Antibody Fv edits against the HigA antidote protein

The target, a bacterial HigA family addiction module antidote protein: MERRPVHPGSVFLEDVMKPLNLSVTDAARMLGVSRKTLSEFVNEKASLSPEMALRISKATNTSAESWLNMQLKLTIWNARQHEPDNVIPFPLAV

The starting Fv: VH: QVQLQQSGAELMKPGASVKISCKATGYSKKLYAFEWVKQRPGHGLEWIGEIFTYDGNTNYNEKFKGKATFTADTSSNTAYMQLSSLTSEDSAVYYCARGPFFLGLSGAYWGQGTSVTVSS VL: DIKMTQSPSSMYASLGERVTITCKASQDISGWLSWFQQKPGKSPKTLIYRANILADGVPSRFSGSGSGQDYSLTISSLEYEDMGIYYCLQNYNGKYTFGSGTKLEIK

Predicted structure:
Amino acid sequence: MERRPVHPGSVFLEDVMKPLNLSVTDAARMLGVSRKTLSEFVNEKASLSPEMALRISKATNTSAESWLNMQLKLTIWNARQHEPDNVIPFPLAV
Amino acid sequence: QVQLQQSGAELMKPGASVKISCKATGYSKKLYAFEWVKQRPGHGLEWIGEIFTYDGNTNYNEKFKGKATFTADTSSNTAYMQLSSLTSEDSAVYYCARGPFFLGLSGAYWGQGTSVTVSS
Amino acid sequence: DIKMTQSPSSMYASLGERVTITCKASQDISGWLSWFQQKPGKSPKTLIYRANILADGVPSRFSGSGSGQDYSLTISSLEYEDMGIYYCLQNYNGKYTFGSGTKLEIK
Repeated sequence: MERRPVHPGSVFLEDVMKPLNLSVTDAARMLGVSRKTLSEFVNEKASLSPEMALRISKATNTSAESWLNMQLKLTIWNARQHEPDNVIPFPLAV
Repeated sequence: QVQLQQSGAELMKPGASVKISCKATGYSKKLYAFEWVKQRPGHGLEWIGEIFTYDGNTNYNEKFKGKATFTADTSSNTAYMQLSSLTSEDSAVYYCARGPFFLGLSGAYWGQGTSVTVSS
Repeated sequence: DIKMTQSPSSMYASLGERVTITCKASQDISGWLSWFQQKPGKSPKTLIYRANILADGVPSRFSGSGSGQDYSLTISSLEYEDMGIYYCLQNYNGKYTFGSGTKLEIK
């Protein structure tokens, strides 16, 4: 079984905000988002949006695609916990 | 407490290949990279590249493309660097380091170094 | 590639002296600069990252400053254990470049 992929919000809190000594209030201001928006993200209550990924990319000098790939892996993993069972494979060509 | 243990010193012939291991223990962050650094007297420190264990992606210094190859075994928290077609220019101390996604090498813990000597 | 010019290449200083080491980048690196210490026979150790943030466990006599292309590492009062080689490192463009190093010896 694959482990649950890391949430990009926890990476942002632990690997960006803490080393830079940034509060949620200050980081939200610098990202141009509300404190509530950032708090929900870093507490894993909200997924990473493309817009937020661009804001983080600009603020951290990191790739927006790297952040979105983290979210993609988590999103697919979550979907697999409720894998659909009513899908019929498309037929082979005759 | 983070600790990195590298494999022992190597005495190699020109043209051979060598594989250096780097095992990390005690690291608590979920997303990290192994970094590789070369040190020769008179040349200081040179960054060779990195491998991200999360997805296996590599990022090489252009100078070392074709010379160095990175792999990792996430189940044992061990990274490997292979150096091919060895010459006297490859004689150096090679360091591994393990750092978090954002800070990378700047937030890294370092191994003890592996001396590679290529006889001429 | 971003080039890092580090000065001086070596120096002697007395115990208790204020020591300053500089690095100049070939372009603006916006504070994406770190300082490392390497003692003889040991691996490098991070002192400062993001130009001026002291790494955990590093004595407060170390400090970093600078912006743009010009950066400095300062030891406010030199101690015997501070002997070694100091390197700057840039991480502005995803490809790390070290400075050439500064050997610090106590007279």

The site is mostly helical. It joins a hydrophobic stretch (Val11, Val16, Pro19 and Leu20, beside acidic Glu14 and Asp15) to a face carrying Glu65, Ser66, Trp67, Asn69, Met70 and Lys73, with Val6 and residues 60 to 63 nearby. Binder residues are marked VH or VL and numbered sequentially along each chain; unmarked residues belong to the target. All structures and outcomes here are computed, and nothing has been measured. Each step is compared with the working design, the best so far.

Step 1 combines VH Phe102Val, VH Leu103Val and VL Trp32Glu. VH Phe102 lies against Asp15, Val16, Leu20 and Thr60, VH Leu103 against Pro19, and VL Trp32 against Thr60 and Asn61. The variant is expected to be a much weaker binder. It cannot be placed reliably on the target, perhaps because three hydrophobic side chains shrink or become charged at once.

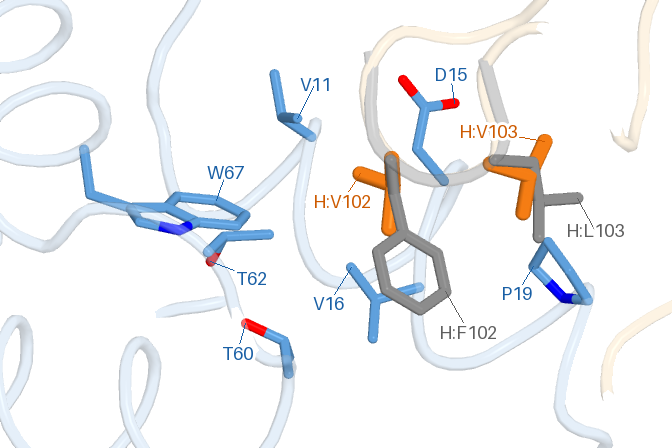
VH Phe102Val and Leu103Val laid onto the starting pose near Asp15, Val16 and Pro19, with old side chains gray, new ones orange and target residues blue. Dashes in these pictures mark polar contacts in a single prediction; the discussion ignores those that don't recur across predictions.

Step 2 makes VH Tyr54Phe with VL Trp32Phe, Ile53Asn and Asn91Gln. VH Tyr54 meets Val6, Met70 and Lys73, VL Trp32 meets Thr60 and Asn61, VL Ile53 meets Leu20, and VL Asn91 grazes Asn61. A much weaker binder is expected. The pose is too uncertain to show which edit matters.

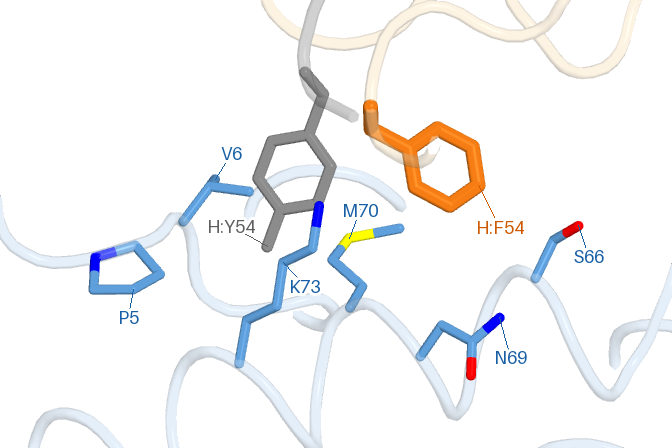
VH Tyr54Phe beside Val6, Met70 and Lys73.

Step 3 tries VH Tyr54Trp, Phe102Leu and Leu103Gly with VL Tyr92Asp. The VH residues cover the Met70 face, the Val16 patch and Pro19 respectively, while the VL Tyr92 backbone hydrogen-bonds to Asn61. This too is expected to be a far weaker binder. No dependable pose emerges, and lost hydrophobic bulk in CDR-H3 is one plausible cause.

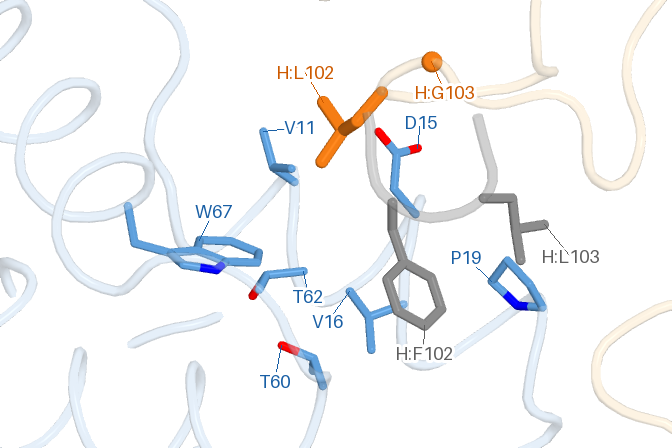
VH Phe102Leu and Leu103Gly laid onto the starting pose near Val16, Pro19 and Thr60.

Step 4 pairs VH Tyr54Phe, at the ring touching Val6, Met70 and Lys73, with VL Gly94Arg, where glycine has no steady contact. The result is expected to be a stronger binder and becomes the working design. VH Phe54 rests on Ser66 and Met70, its backbone bonding to Lys73, and VL Arg94 brushes Asn61 and Thr62. VH Asp55 and Asn57 gain hydrogen bonds to Ser66, and the Asp15 salt bridge passes from VH Lys29 to VH Lys30. Contacts with Val11 and Thr60 thin out. Dropping the hydroxyl may help CDR-H2 settle, though either edit could be responsible.

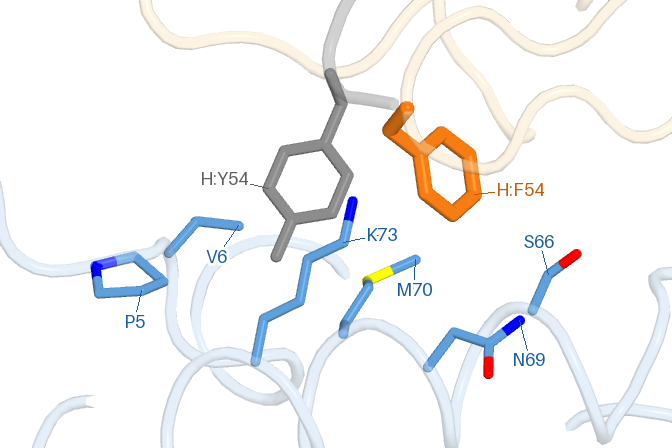
VH Tyr54Phe among Ser66, Met70 and Lys73.

Step 5 introduces VH Tyr27Phe and Leu103Gln, where the tyrosine hydrogen-bonds to Arg3 and the leucine skims Pro19. The pair is expected to give a much weaker binder. VH Phe27 loses Arg3, VH Gln103 only brushes Asp15 and Pro19, and the VH Lys30 salt bridge disappears. A new backbone bond from VH Phe101 to Asp15 apparently cannot repay those losses.

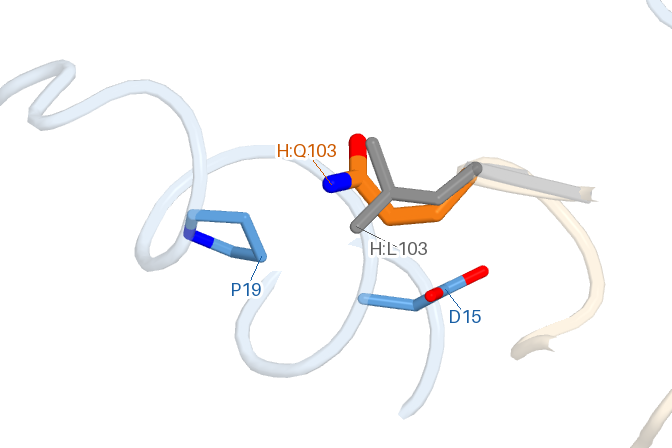
VH Leu103Gln near Asp15 and Pro19.

Step 6 makes VH Tyr27Asn, VH Pro100Phe and VL Ile53Leu. The tyrosine bonds to Arg3, the proline has no steady partner, and the isoleucine touches Leu20. Again, a far weaker binder is expected. VL Leu53 keeps Leu20 and VH Phe100 reaches Asp15, but the Arg3 bond, the salt bridge and the hold of VH Leu31 on Val6 and Met70 all go. CDR-H1 seems to be displaced.

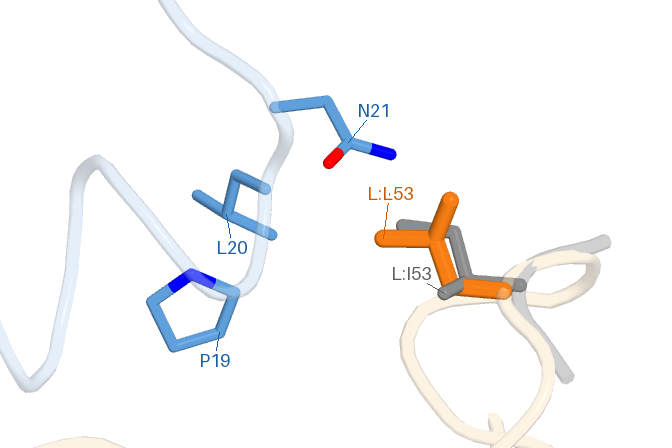
VL Ile53Leu beside Pro19, Leu20 and Asn21.

Step 7 brings VH Lys30Arg, VH Ala33Asn and VL Arg50Tyr. The lysine pairs with Asp15, the alanine has no steady contact, and the arginine lies on Leu20. This variant is expected to be a stronger binder, and all three edits carry forward. VH Arg30 keeps the salt bridge, VH Asn33 stays clear of the target, VL Tyr50 covers Leu20, and VH Phe52 now meets Ser66 and Met70. A ring probably suits leucine better than a charged side chain does, but that edit is not isolated.

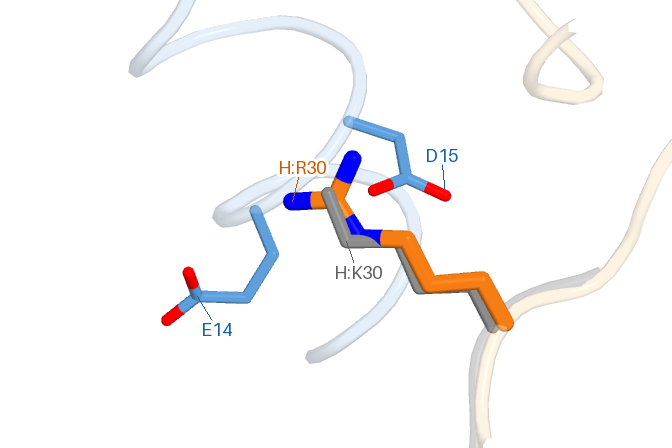
VH Lys30Arg with Glu14 and Asp15.

Step 8 combines VH Leu31Ile, Phe52Asp and Phe54Tyr with VL Ile53Phe. All three VH residues touch Met70, with VH Leu31 also on Val6, VH Phe52 on Ser66 and VH Phe54 on Asn69 and Lys73. VL Ile53 skims Pro19, Leu20 and Asn21. The combination is expected to be a much weaker binder. VH Ile31 and Tyr54 keep Met70 and VL Phe53 sits closer, but VH Asp52 makes no steady contact and VH Asp55 loses its bonds to Ser66 and Asn69. A carboxylate is probably a poor replacement for a ring beside methionine.

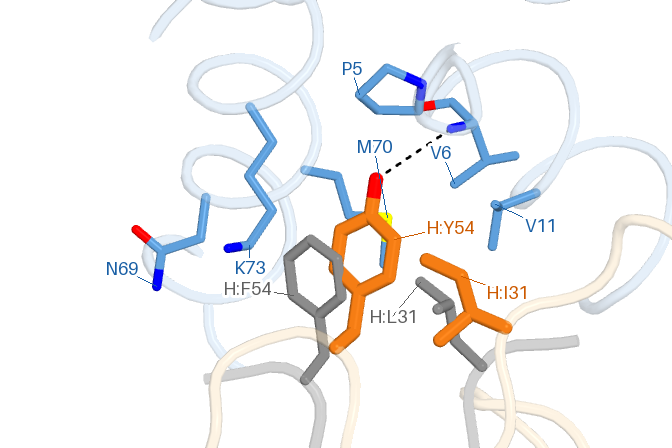
VH Phe54Tyr and Leu31Ile around Val6, Met70 and Lys73.

Step 9 makes VH Phe52Tyr and Phe102Leu, altering the ring on Ser66 and Met70 and the ring on Asp15, Val16, Leu20 and Thr60. Modest as the edits look, a far weaker binder is expected. VH Tyr52 loses Met70 and VH Leu102 loses Asp15, while VH Asn57 lets go of Ser63 and VL Tyr49 of Pro19. One or both sites may fit phenylalanine closely.

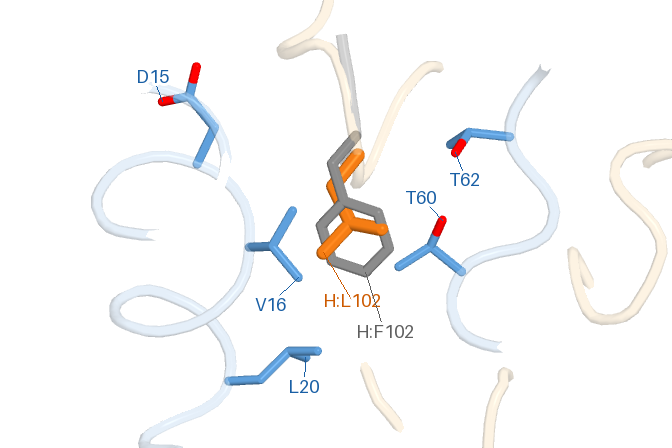
VH Phe102Leu among Asp15, Val16, Leu20 and Thr60.

Step 10 tries VH Arg30Lys, Asn33Tyr and Asn57Ile with VL Ile53Asn. VH Arg30 pairs with Asp15, VH Asn33 has no steady partner, VH Asn57 bonds to Ser63, and VL Ile53 skims Pro19 to Asn21. The variant is expected to be a weaker binder. VH Ile57 lies against Glu65 and VL Asn53 grazes Pro19, but neither VH Lys30 nor VH Tyr33 holds the target, and VH Leu31 leaves Val6. The missing salt bridge may be the cost.

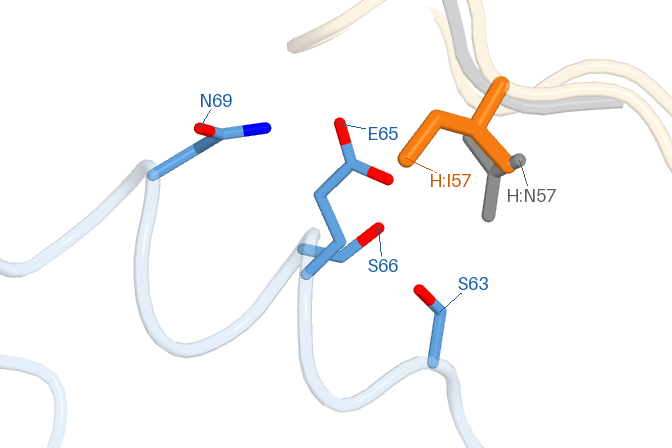
VH Asn57Ile near Ser63, Glu65 and Ser66.

Step 11 makes VH Leu31Phe, Phe52Leu and Phe101Tyr. All three touch Met70, and VH Phe101 also spans Thr62, Ser66 and Trp67. The expectation is a weaker binder. VH Phe31 spreads over Val11, Ser66, Trp67 and Met70, whereas VH Leu52 only brushes Ser66. VH Tyr101 bonds to the Ser63 backbone but gives up Trp67 and Met70, suggesting that a hydrogen bond is a poor trade for hydrophobic burial here.

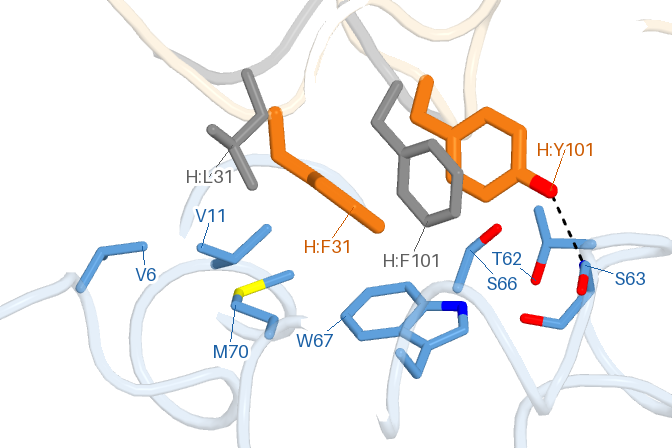
VH Phe101Tyr and Leu31Phe around Ser63, Trp67 and Met70.

Step 12 combines VH Arg30Lys, Leu31Tyr and Asn57Ile, whose old side chains engage Asp15, Val6 with Met70, and Ser63 respectively. It is expected to be about as strong a binder as the working design, which stays. VH Lys30 keeps the salt bridge this time, VH Tyr31 adds Val11, and VH Ile57 trades Ser63 for Glu65. Either positive side chain appears able to serve Asp15.

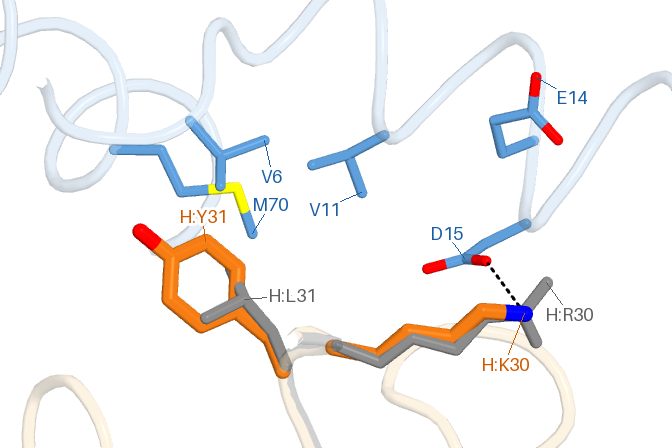
VH Leu31Tyr and Arg30Lys near Val6, Val11, Asp15 and Met70.

Step 13 makes VH Leu31Ala, Phe101Ile, Phe102Ile and Leu103Asp. The old residues together cover the middle of the site, including Val6, Val16, Pro19, Leu20, Trp67 and Met70. A much weaker binder is expected. VH Ala31 makes only glancing contacts, VH Ile101 keeps just Trp67, VH Ile102 keeps Val16 and Thr60, and VH Asp103 has no steady partner. Branched aliphatic side chains seem unable to span what the rings do.

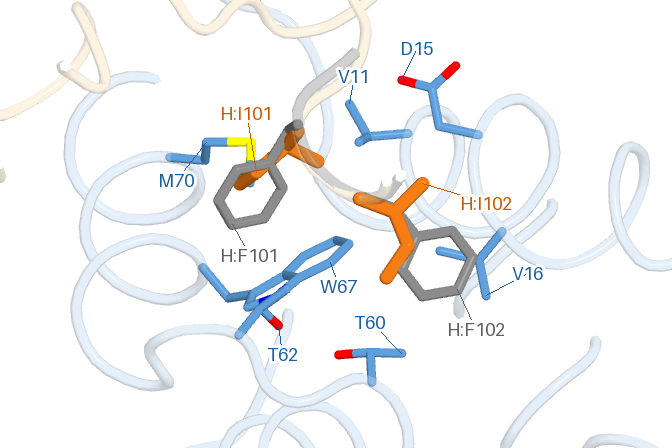
VH Phe101Ile and Phe102Ile among Val16, Thr60, Trp67 and Met70.

Step 14 joins VH Leu31Gly, at the contact with Val6 and Met70, to VL Tyr49His and Tyr50Phe, at the rings on Pro19 and Leu20. The variant is expected to be a comparable binder and is not adopted. VH Gly31 and VL His49 lose their contacts, while VL Phe50 keeps Leu20. VH Lys29 reaches Val6 and VH Arg30 reaches Val11, which may compensate.

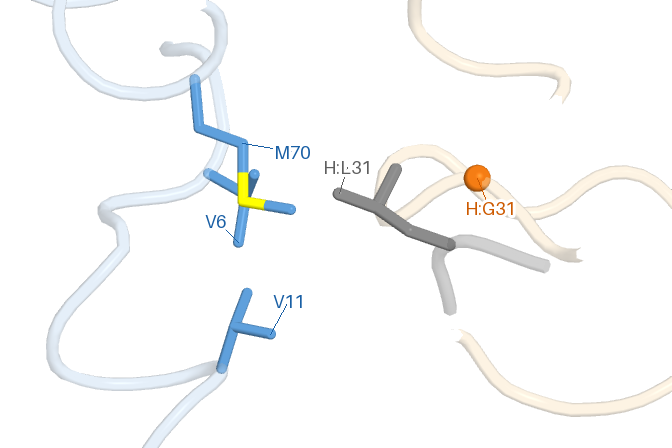
VH Leu31Gly near Val6, Val11 and Met70.

Step 15 makes only VH Arg30Lys and Leu31Tyr, at the Asp15 salt bridge and the contact with Val6 and Met70. Little change in binding strength is expected, and the working design stands. The bridge persists and VH Tyr31 again adds Val11. Comparison with step 12 suggests that VH Asn57Ile is roughly neutral in this setting.

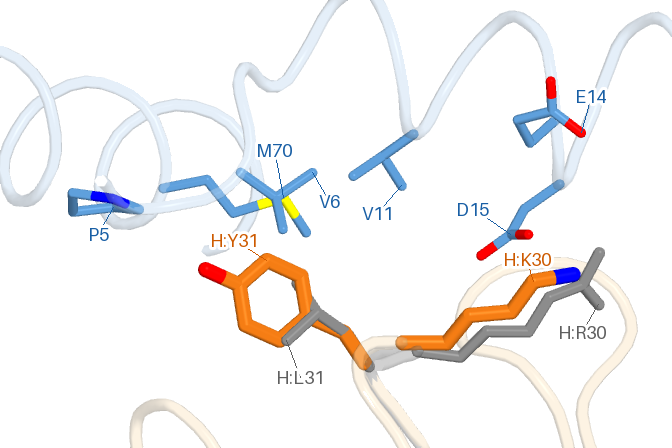
VH Leu31Tyr and Arg30Lys beside Val11, Asp15 and Met70.

Step 16 pairs VH Tyr27Asn with VH Asp55Asn. The tyrosine now only grazes Arg3, while the aspartate nestles against Ser66 and Asn69 and hydrogen-bonds to both. This is expected to be a far weaker binder. Its pose is unresolved, so the cause is uncertain: the amide may accept those bonds less well, or CDR-H1 may depend on the tyrosine for its shape.

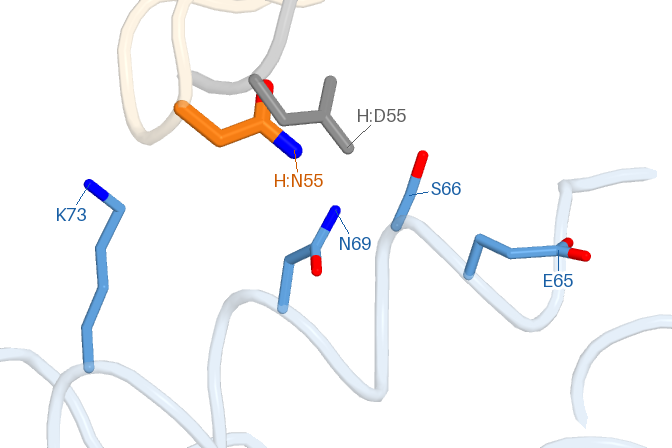
VH Asp55Asn near Ser66 and Asn69.

Step 17 combines VH Asn57Ile and Gly107Asp with VL Trp32Phe and Ile53Asn. VH Asn57 bonds to Ser63, VH Gly107 has no steady contact, VL Trp32 now lies on Leu20, and VL Ile53 skims Pro19 to Asn21. The variant is expected to be a stronger binder and becomes the working design. VH Ile57 rests against Glu65, VL Phe32 keeps Leu20, VL Asn53 brushes Pro19 and Asn21, and VH Leu31 leaves Val6. VH Asp107 makes no steady contact. These contacts do not explain the gain, and three of the edits also occur in variants predicted to be weaker, so context probably matters.

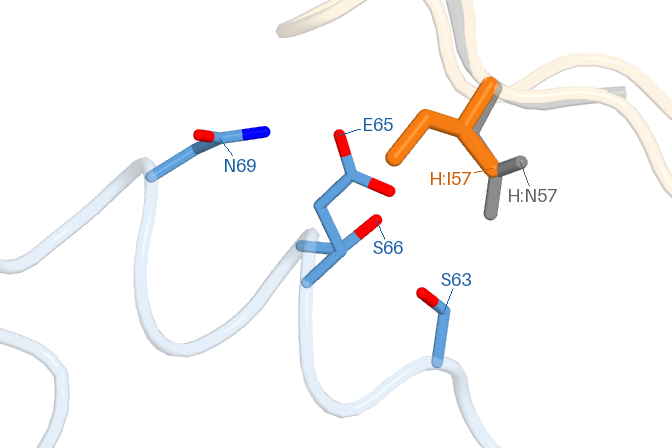
VH Asn57Ile beside Ser63, Glu65 and Asn69.

The step 17 design is the best overall. It has a confidently modelled interface and is expected to be a much stronger binder than the start. It carries VH Lys30Arg, Ala33Asn, Tyr54Phe, Asn57Ile and Gly107Asp, with VL Trp32Phe, Arg50Tyr, Ile53Asn and Gly94Arg.

Its sequence: VH: QVQLQQSGAELMKPGASVKISCKATGYSKRLYNFEWVKQRPGHGLEWIGEIFTFDGITNYNEKFKGKATFTADTSSNTAYMQLSSLTSEDSAVYYCARGPFFLGLSDAYWGQGTSVTVSS VL: DIKMTQSPSSMYASLGERVTITCKASQDISGFLSWFQQKPGKSPKTLIYYANNLADGVPSRFSGSGSGQDYSLTISSLEYEDMGIYYCLQNYNRKYTFGSGTKLEIK

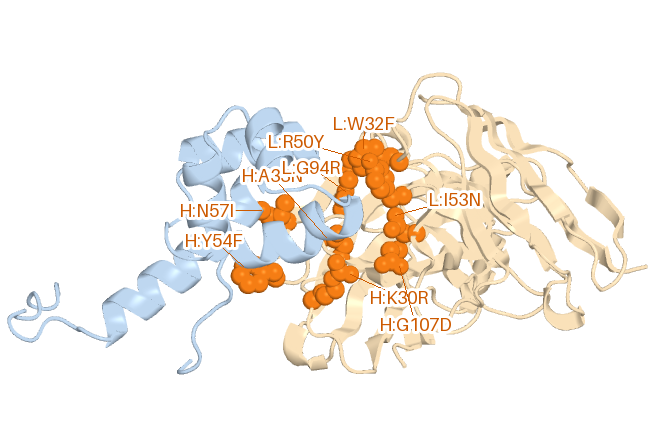
The whole final complex, with the target pale blue, the binder pale orange and side chains that differ from the start as orange spheres.

For this target, the predictions favor a core of phenylalanines: VH Phe101 over Trp67 and Met70, VH Phe102 across Asp15, Val16, Leu20 and Thr60, and VH Phe52 and Phe54 around Met70. They favor hydrophobic cover for Pro19 from VH Leu103, and rings at VL 32 and 50 for Leu20. The preferred polar anchors are a positive side chain at VH 30 for Asp15 and aspartate at VH 55 for Ser66 and Asn69, while the VL Tyr92 backbone holds Asn61. VH 31 appears more forgiving, with both glycine and tyrosine present in variants of similar predicted strength.

The predictions argue against shrinking the core rings or making them more polar, replacing VH Tyr27 or Leu103, and losing the Asp15 salt bridge. Every step changes several residues together, so these preferences are patterns across variants, and the effect of any single edit remains an inference.